Biochemist: Which surface of the target, an acylphosphatase from Gamasina mites, does this nanobody cover?

The target sequence is: MSRCFAKLWISALVVLSTTLWWNLDHLLDLDAMTLRACSFEVFGLVQGVFFRKYTQQEAVKLGVVGWIRNTARGTVEGEIQGPEDNYGDMKRWLETKGSPQSEIAKAIFSDERTIDKRDFESFDIRRTR

The starting nanobody is: EVQLQASGGGLVQAGGSLRLSCAASGRTFDLLFMAWFRQAPGKEREFVTAIRLIGGYASYTDSVKGRFTISRDNAKNTVYLEMNSLKPEDTAVYYCATVLAGTEVDLRSPSSWQYWGQGTQVTVSS

Modelled complex:
Amino acid sequence: MSRCFAKLWISALVVLSTTLWWNLDHLLDLDAMTLRACSFEVFGLVQGVFFRKYTQQEAVKLGVVGWIRNTARGTVEGEIQGPEDNYGDMKRWLETKGSPQSEIAKAIFSDERTIDKRDFESFDIRRTR
Amino acid sequence: EVQLQASGGGLVQAGGSLRLSCAASGRTFDLLFMAWFRQAPGKEREFVTAIRLIGGYASYTDSVKGRFTISRDNAKNTVYLEMNSLKPEDTAVYYCATVLAGTEVDLRSPSSWQYWGQGTQVTVSS
């Protein structure tokens, strides 16, 4: 009888400790390496003012990969992928800063997701679609 | 080839208003920006404002924000500069300029602009 209860308590402690270890592992290791991705479109004075060039430069600085292009409707669009903190910084840059002579009216982010690996090797400027 | 015709300059008292026009002709179907620059006596040509013809987004130099408004009429290939609350410091020859689509331009640099109109004189008396 007492040995049966001891096995239940040891099993509960093992389950609790592995759960705590798993949560701590996520906080210390996986959040720092968690990769995020999204598509974006930026509206405003964003074509012809080196927006794509400055976006590429900021992406390289932040270790963010993906692509950007001009659209026929006068916007820029693309995809960004990177570690969560740098991805967040890149989104803020696209939303509020841009190139020195750009004027951002709004930025739309879509298909935001966690990914297992990067789908791109660099941040590339693509041809107008 | 693009030709630009600026007009609407004149003499006005401080606090007054003027409206400049810049009409484009020739190869006008793929213009990206139209802009106004100005050159005061003894000074270099400086950026005033530009408008992106698709979407109508505009940029202004700080000294004219809230007083000047650029607008476009794409059907007429014309841009306008409404100048209100004019100051003697606004006295200059005003030039319009444009660039073709596919170009990256430093808006503030005159050398980035491909086609220029002849200037129109604006004189603001105190």

Structural biologist: It covers the target loop from Val46 to Phe50, nearby strand residues including Leu45 and Glu103, loops bearing Arg73 and Gln101, and Arg52 on a helix. The binder has its own Arg52; numbering is sequential along each chain, without an antibody scheme. All structures and outcomes here are computed, and none is an experimental measurement.

Biochemist: How does p.Arg52Trp/p.Tyr57Trp/p.Asp106Thr fare?

Structural biologist: It is predicted to weaken binding greatly. In the starting binder's CDR2, Arg52 hydrogen-bonds to target Gln47, while Tyr57 rests against target Gly44, Leu45 and Ala105. In CDR3, Asp106 hydrogen-bonds to target Gln101. The candidate cannot be placed reliably. Two bulky indoles may crowd the site, but no single change can be blamed.

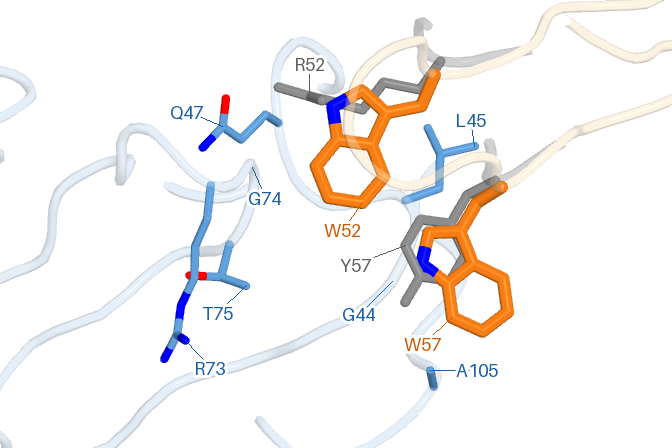
Binder changes p.Arg52Trp/p.Tyr57Trp near target Leu45, Gln47 and Ala105, with old side chains gray, new ones orange and target residues blue. Dashes in these pictures mark polar contacts in a single prediction; only those that persist from model to model count as bonds in the text.

Biochemist: What about p.Arg52His/p.Leu107His?

Structural biologist: The calculation strongly disfavors it. The original Leu107, in CDR3, lies against target Val49 and Gln101. Histidine may be too polar there, and at binder position 52 too short to bond with target Gln47, though there is no dependable model to check.

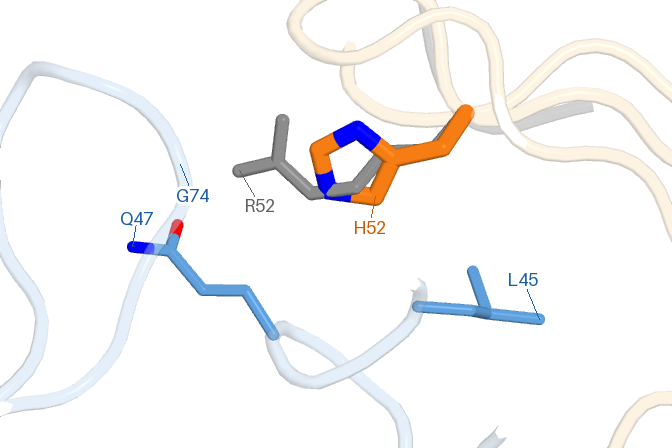
Binder change p.Arg52His beside target Leu45, Gln47 and Gly74.

Biochemist: And p.Thr103Ser/p.Val105Asn?

Structural biologist: The modelled interface deteriorates sharply, leaving the binder's position uncertain. In the starting CDR3, Thr103 only grazes target Gly48, while Val105 makes a backbone-to-backbone hydrogen bond with it. Branched side chains may help hold that loop's shape, and both are replaced here.

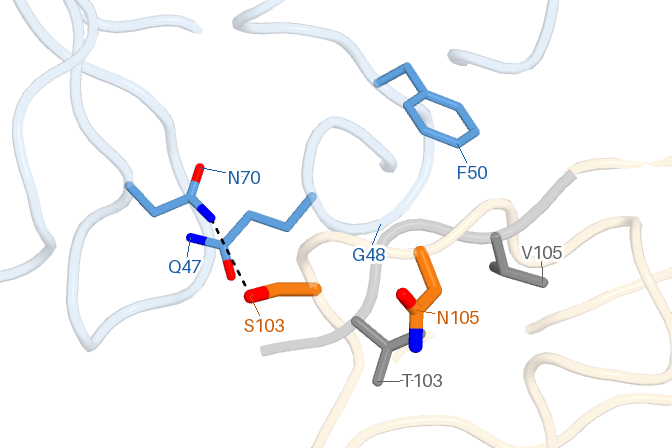
Binder changes p.Thr103Ser/p.Val105Asn near target Gln47, Gly48 and Phe50.

Biochemist: What happens with p.Arg52Asn/p.Glu104Asp?

Structural biologist: This pair is predicted to strengthen binding and replaces the start as the current lead. Binder Asn52 gives up target Gln47 and settles against Leu45, while binder Ile54 gains contact with target Gly74. In CDR3, Asp104 keeps glutamate's salt bridge to target Arg52 and its hydrogen bonds to the Val49 and Phe50 backbone, adding one to Gly48. The shorter acid may fit this target loop more snugly, but either change could be responsible.

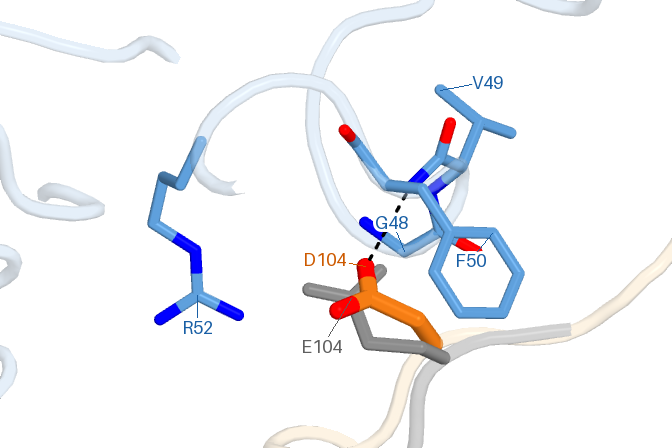
Binder change p.Glu104Asp with target Gly48, Val49, Phe50 and Arg52.

Biochemist: What does p.Ser112Gln do?

Structural biologist: Predicted binding is about the same, so it is not kept. Neither side chain at this CDR3 position consistently reaches the target.

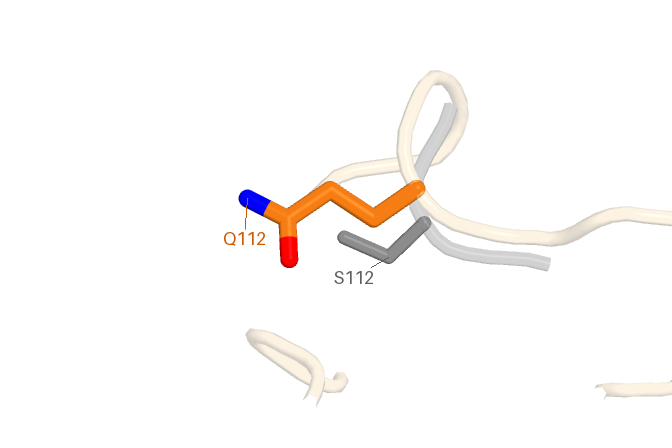
Binder change p.Ser112Gln, with no target residue close enough to draw.

Biochemist: How about p.Ile54Gln/p.Ser59Ile/p.Asp104His?

Structural biologist: It is heavily disfavored by the calculation, and no trustworthy complex emerges. In the current lead's CDR2, Ile54 touches target Arg73 and Gly74, and Ser59 hydrogen-bonds to target Glu103. The candidate makes the first polar, removes the second's hydroxyl and loses the acid paired with target Arg52. Any of these could matter.

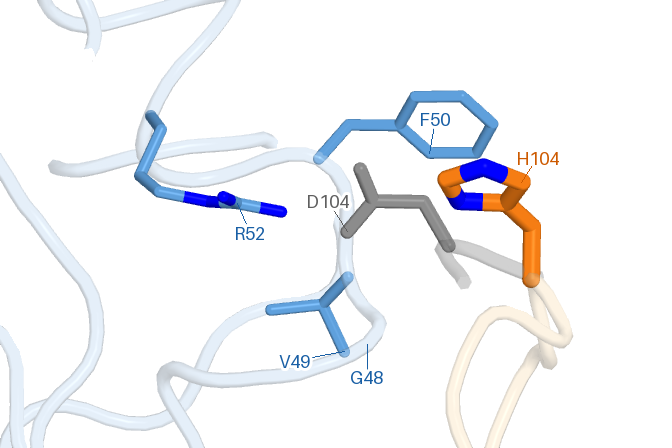
Binder change p.Asp104His with target Gly48, Val49, Phe50 and Arg52.

Biochemist: And p.Ser59Tyr/p.Leu107Arg?

Structural biologist: Binding is predicted to weaken substantially. Binder Tyr59 loses the hydrogen bond to target Glu103 and scarcely meets it. Binder Arg107 still engages target Gln101, but leucine's contact with target Val49 disappears, as does that of binder Phe33. Losing this hydrophobic cover may contribute.

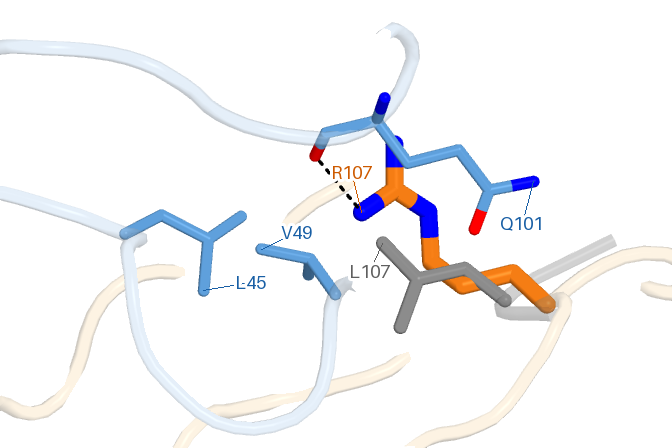
Binder change p.Leu107Arg near target Leu45, Val49 and Gln101.

Biochemist: Where does p.Tyr57Phe/p.Arg108Ala land?

Structural biologist: The modelled interface deteriorates. Binder Phe57 covers target Gly44, Leu45 and Ala105 just as tyrosine does, and CDR3 position 108 only brushes target Gln101 either way. The contacts do not explain the decline.

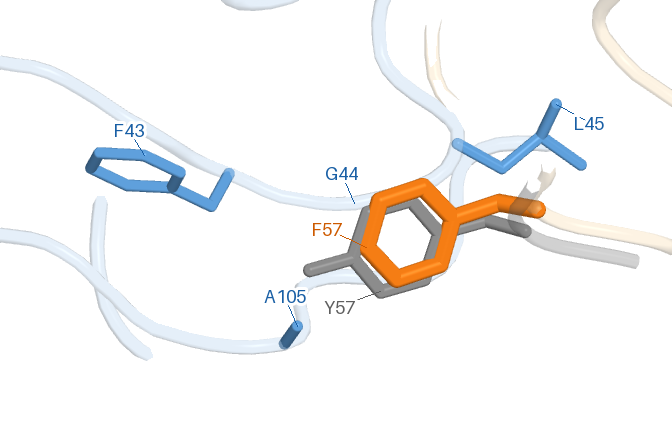
Binder change p.Tyr57Phe beside target Phe43, Gly44, Leu45 and Ala105.

Biochemist: What about p.Arg108Lys?

Structural biologist: The calculation shows no real preference, and the current lead stands. Lysine preserves both the positive charge and the marginal contact with target Gln101.

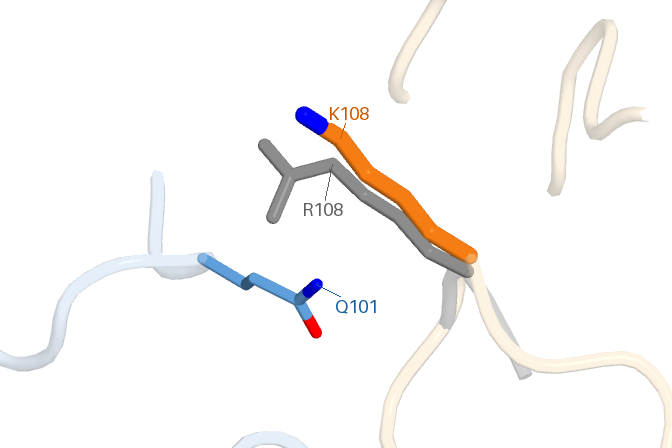
Binder change p.Arg108Lys near target Gln101.

Biochemist: How does p.Asn52Leu/p.Ile54Pro/p.Arg108Lys compare?

Structural biologist: It is favored by the calculation, and all three changes enter the current lead. Binder Leu52 keeps contact with target Leu45 and adds Gln47. Binder Pro54 retains target Gly74 but loses Arg73, and binder Asp104 drops its hydrogen bond to target Gly48. Since lysine alone makes little difference, the CDR2 pair is the likelier cause, perhaps through nonpolar packing and a stiffer loop.

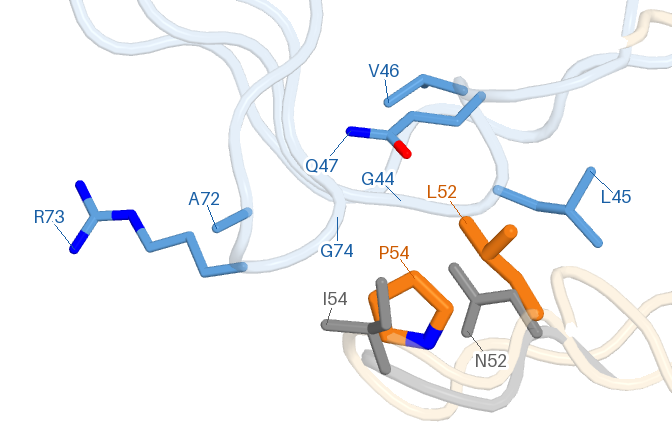
Binder changes p.Asn52Leu/p.Ile54Pro near target Leu45, Gln47, Arg73 and Gly74.

Biochemist: And p.Phe29Asp?

Structural biologist: Predicted binding hardly moves, so phenylalanine stays. This CDR1 position makes no lasting target contact with either residue.

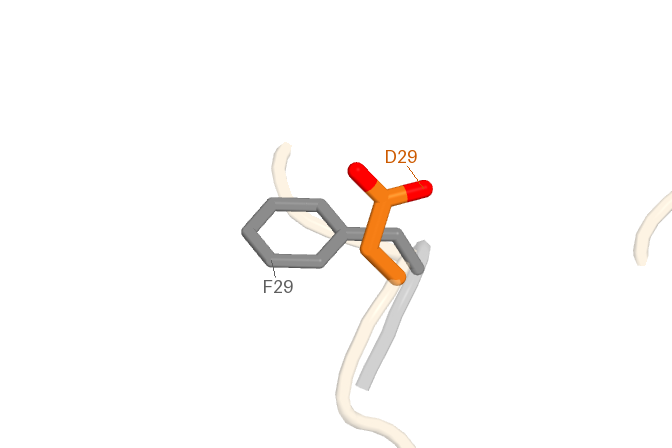
Binder change p.Phe29Asp, with no target residue near enough to show.

Biochemist: What comes of p.Phe33Tyr/p.Asp104Val?

Structural biologist: The modelled interface deteriorates severely. In CDR1, Phe33 lies against target Leu45, Gly48 and Val49; tyrosine instead hydrogen-bonds to the Gln47 backbone. Binder Val104 still touches target Phe50, but without a carboxylate it loses the salt bridge and the bonds to the target backbone. Binder Leu32, Leu52 and Pro54 gain contacts, while binder Leu52, Tyr57 and Asp106 lose their links to target Gln47, Leu45 and Gln101, respectively. The missing acid is a plausible cause, though it is not isolated.

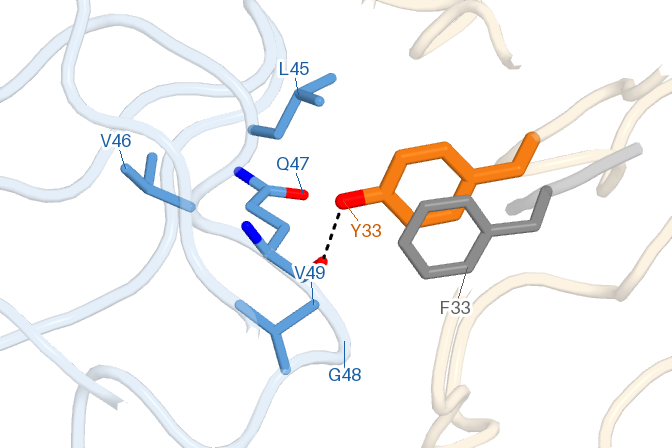
Binder change p.Phe33Tyr beside target Leu45, Gln47, Gly48 and Val49.

Biochemist: What about p.Phe33Leu?

Structural biologist: It is predicted to strengthen binding and joins the current lead. Binder Leu33 keeps target Leu45 and Gly48 but lets go of Val49. Meanwhile, binder Leu32, Leu52 and Pro54 gain contact with target Gln47, Gly74 and Arg73, respectively. A smaller nonpolar side chain may let its neighbours settle closer. The previous candidate makes those same gains, so they seem insufficient when other contacts give way.

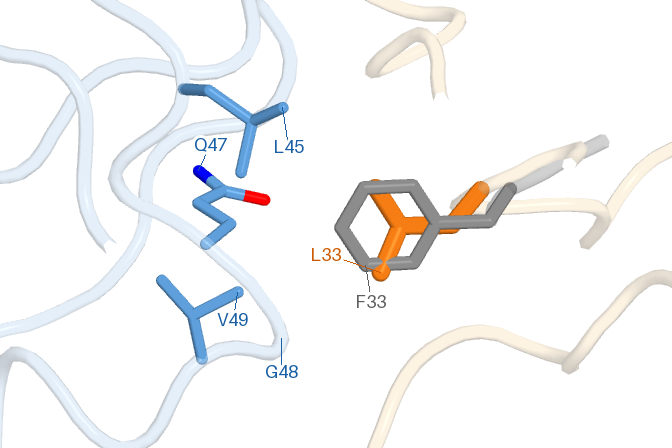
Binder change p.Phe33Leu beside target Leu45, Gln47, Gly48 and Val49.

Biochemist: How does p.Ser59Asn fare?

Structural biologist: It comes out roughly level in the calculation, and serine stays. Asparagine preserves the hydrogen bond to target Glu103 and adds one to the Gln101 backbone, without evident benefit.

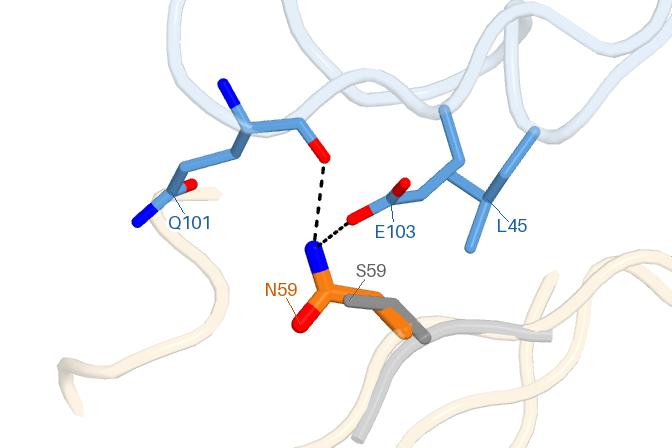
Binder change p.Ser59Asn near target Leu45, Gln101 and Glu103.

Biochemist: And p.Thr103His?

Structural biologist: Expected binding is essentially unchanged, so threonine remains. Both residues merely skim target Gly48. This tolerance suggests that branching at binder position 103 is dispensable, making p.Val105Asn the likelier problem in the earlier pair.

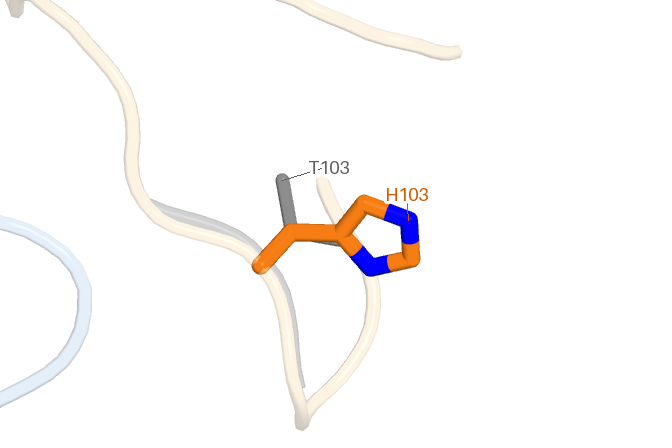
Binder change p.Thr103His, with no target residue close enough to draw.

Biochemist: Which design is best overall?

Structural biologist: The one carrying p.Phe33Leu/p.Arg52Leu/p.Ile54Pro/p.Glu104Asp/p.Arg108Lys. It is strongly favored over the start by the calculation, and its interface is modelled with confidence.

Its sequence is: EVQLQASGGGLVQAGGSLRLSCAASGRTFDLLLMAWFRQAPGKEREFVTAILLPGGYASYTDSVKGRFTISRDNAKNTVYLEMNSLKPEDTAVYYCATVLAGTDVDLKSPSSWQYWGQGTQVTVSS

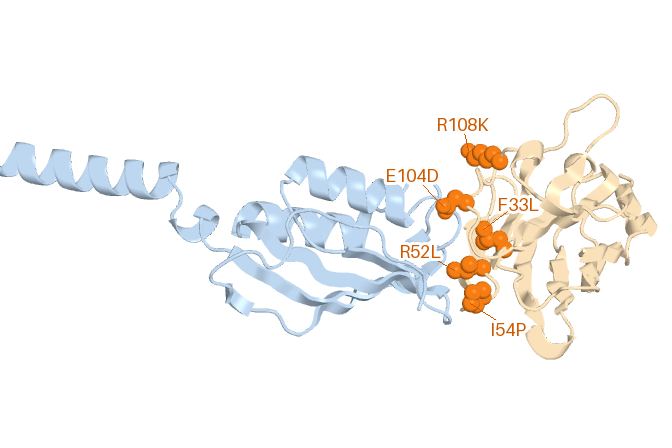
The whole final complex, with the target pale blue, the binder pale orange and side chains that differ from the start as orange spheres.

Biochemist: So what does this target want from a binder?

Structural biologist: The predictions favor an acid at binder position 104, aspartate in the best design, meeting the target's Val49 and Phe50 backbone and its Arg52. They also favor moderately sized nonpolar binder residues: Leu32, Leu33 and Leu52 over the target's Leu45 to Gly48 stretch, Pro54 against target Arg73 and Gly74, and Leu107 on target Val49. Binder Tyr57 covers the strands around target Leu45.

Hydrogen bonds complete the modelled interface, from a small polar residue at binder position 59 to target Glu103, from binder Val105's backbone to target Gly48, and from binder Asp106 to target Gln101.

The calculation disfavors binder combinations that remove the acid at 104, put aromatic rings at 52 or 59, replace Tyr57, or make 105 or 107 polar, although none of those changes is assessed alone. The single changes at peripheral positions 29, 103, 108 and 112 make little predicted difference.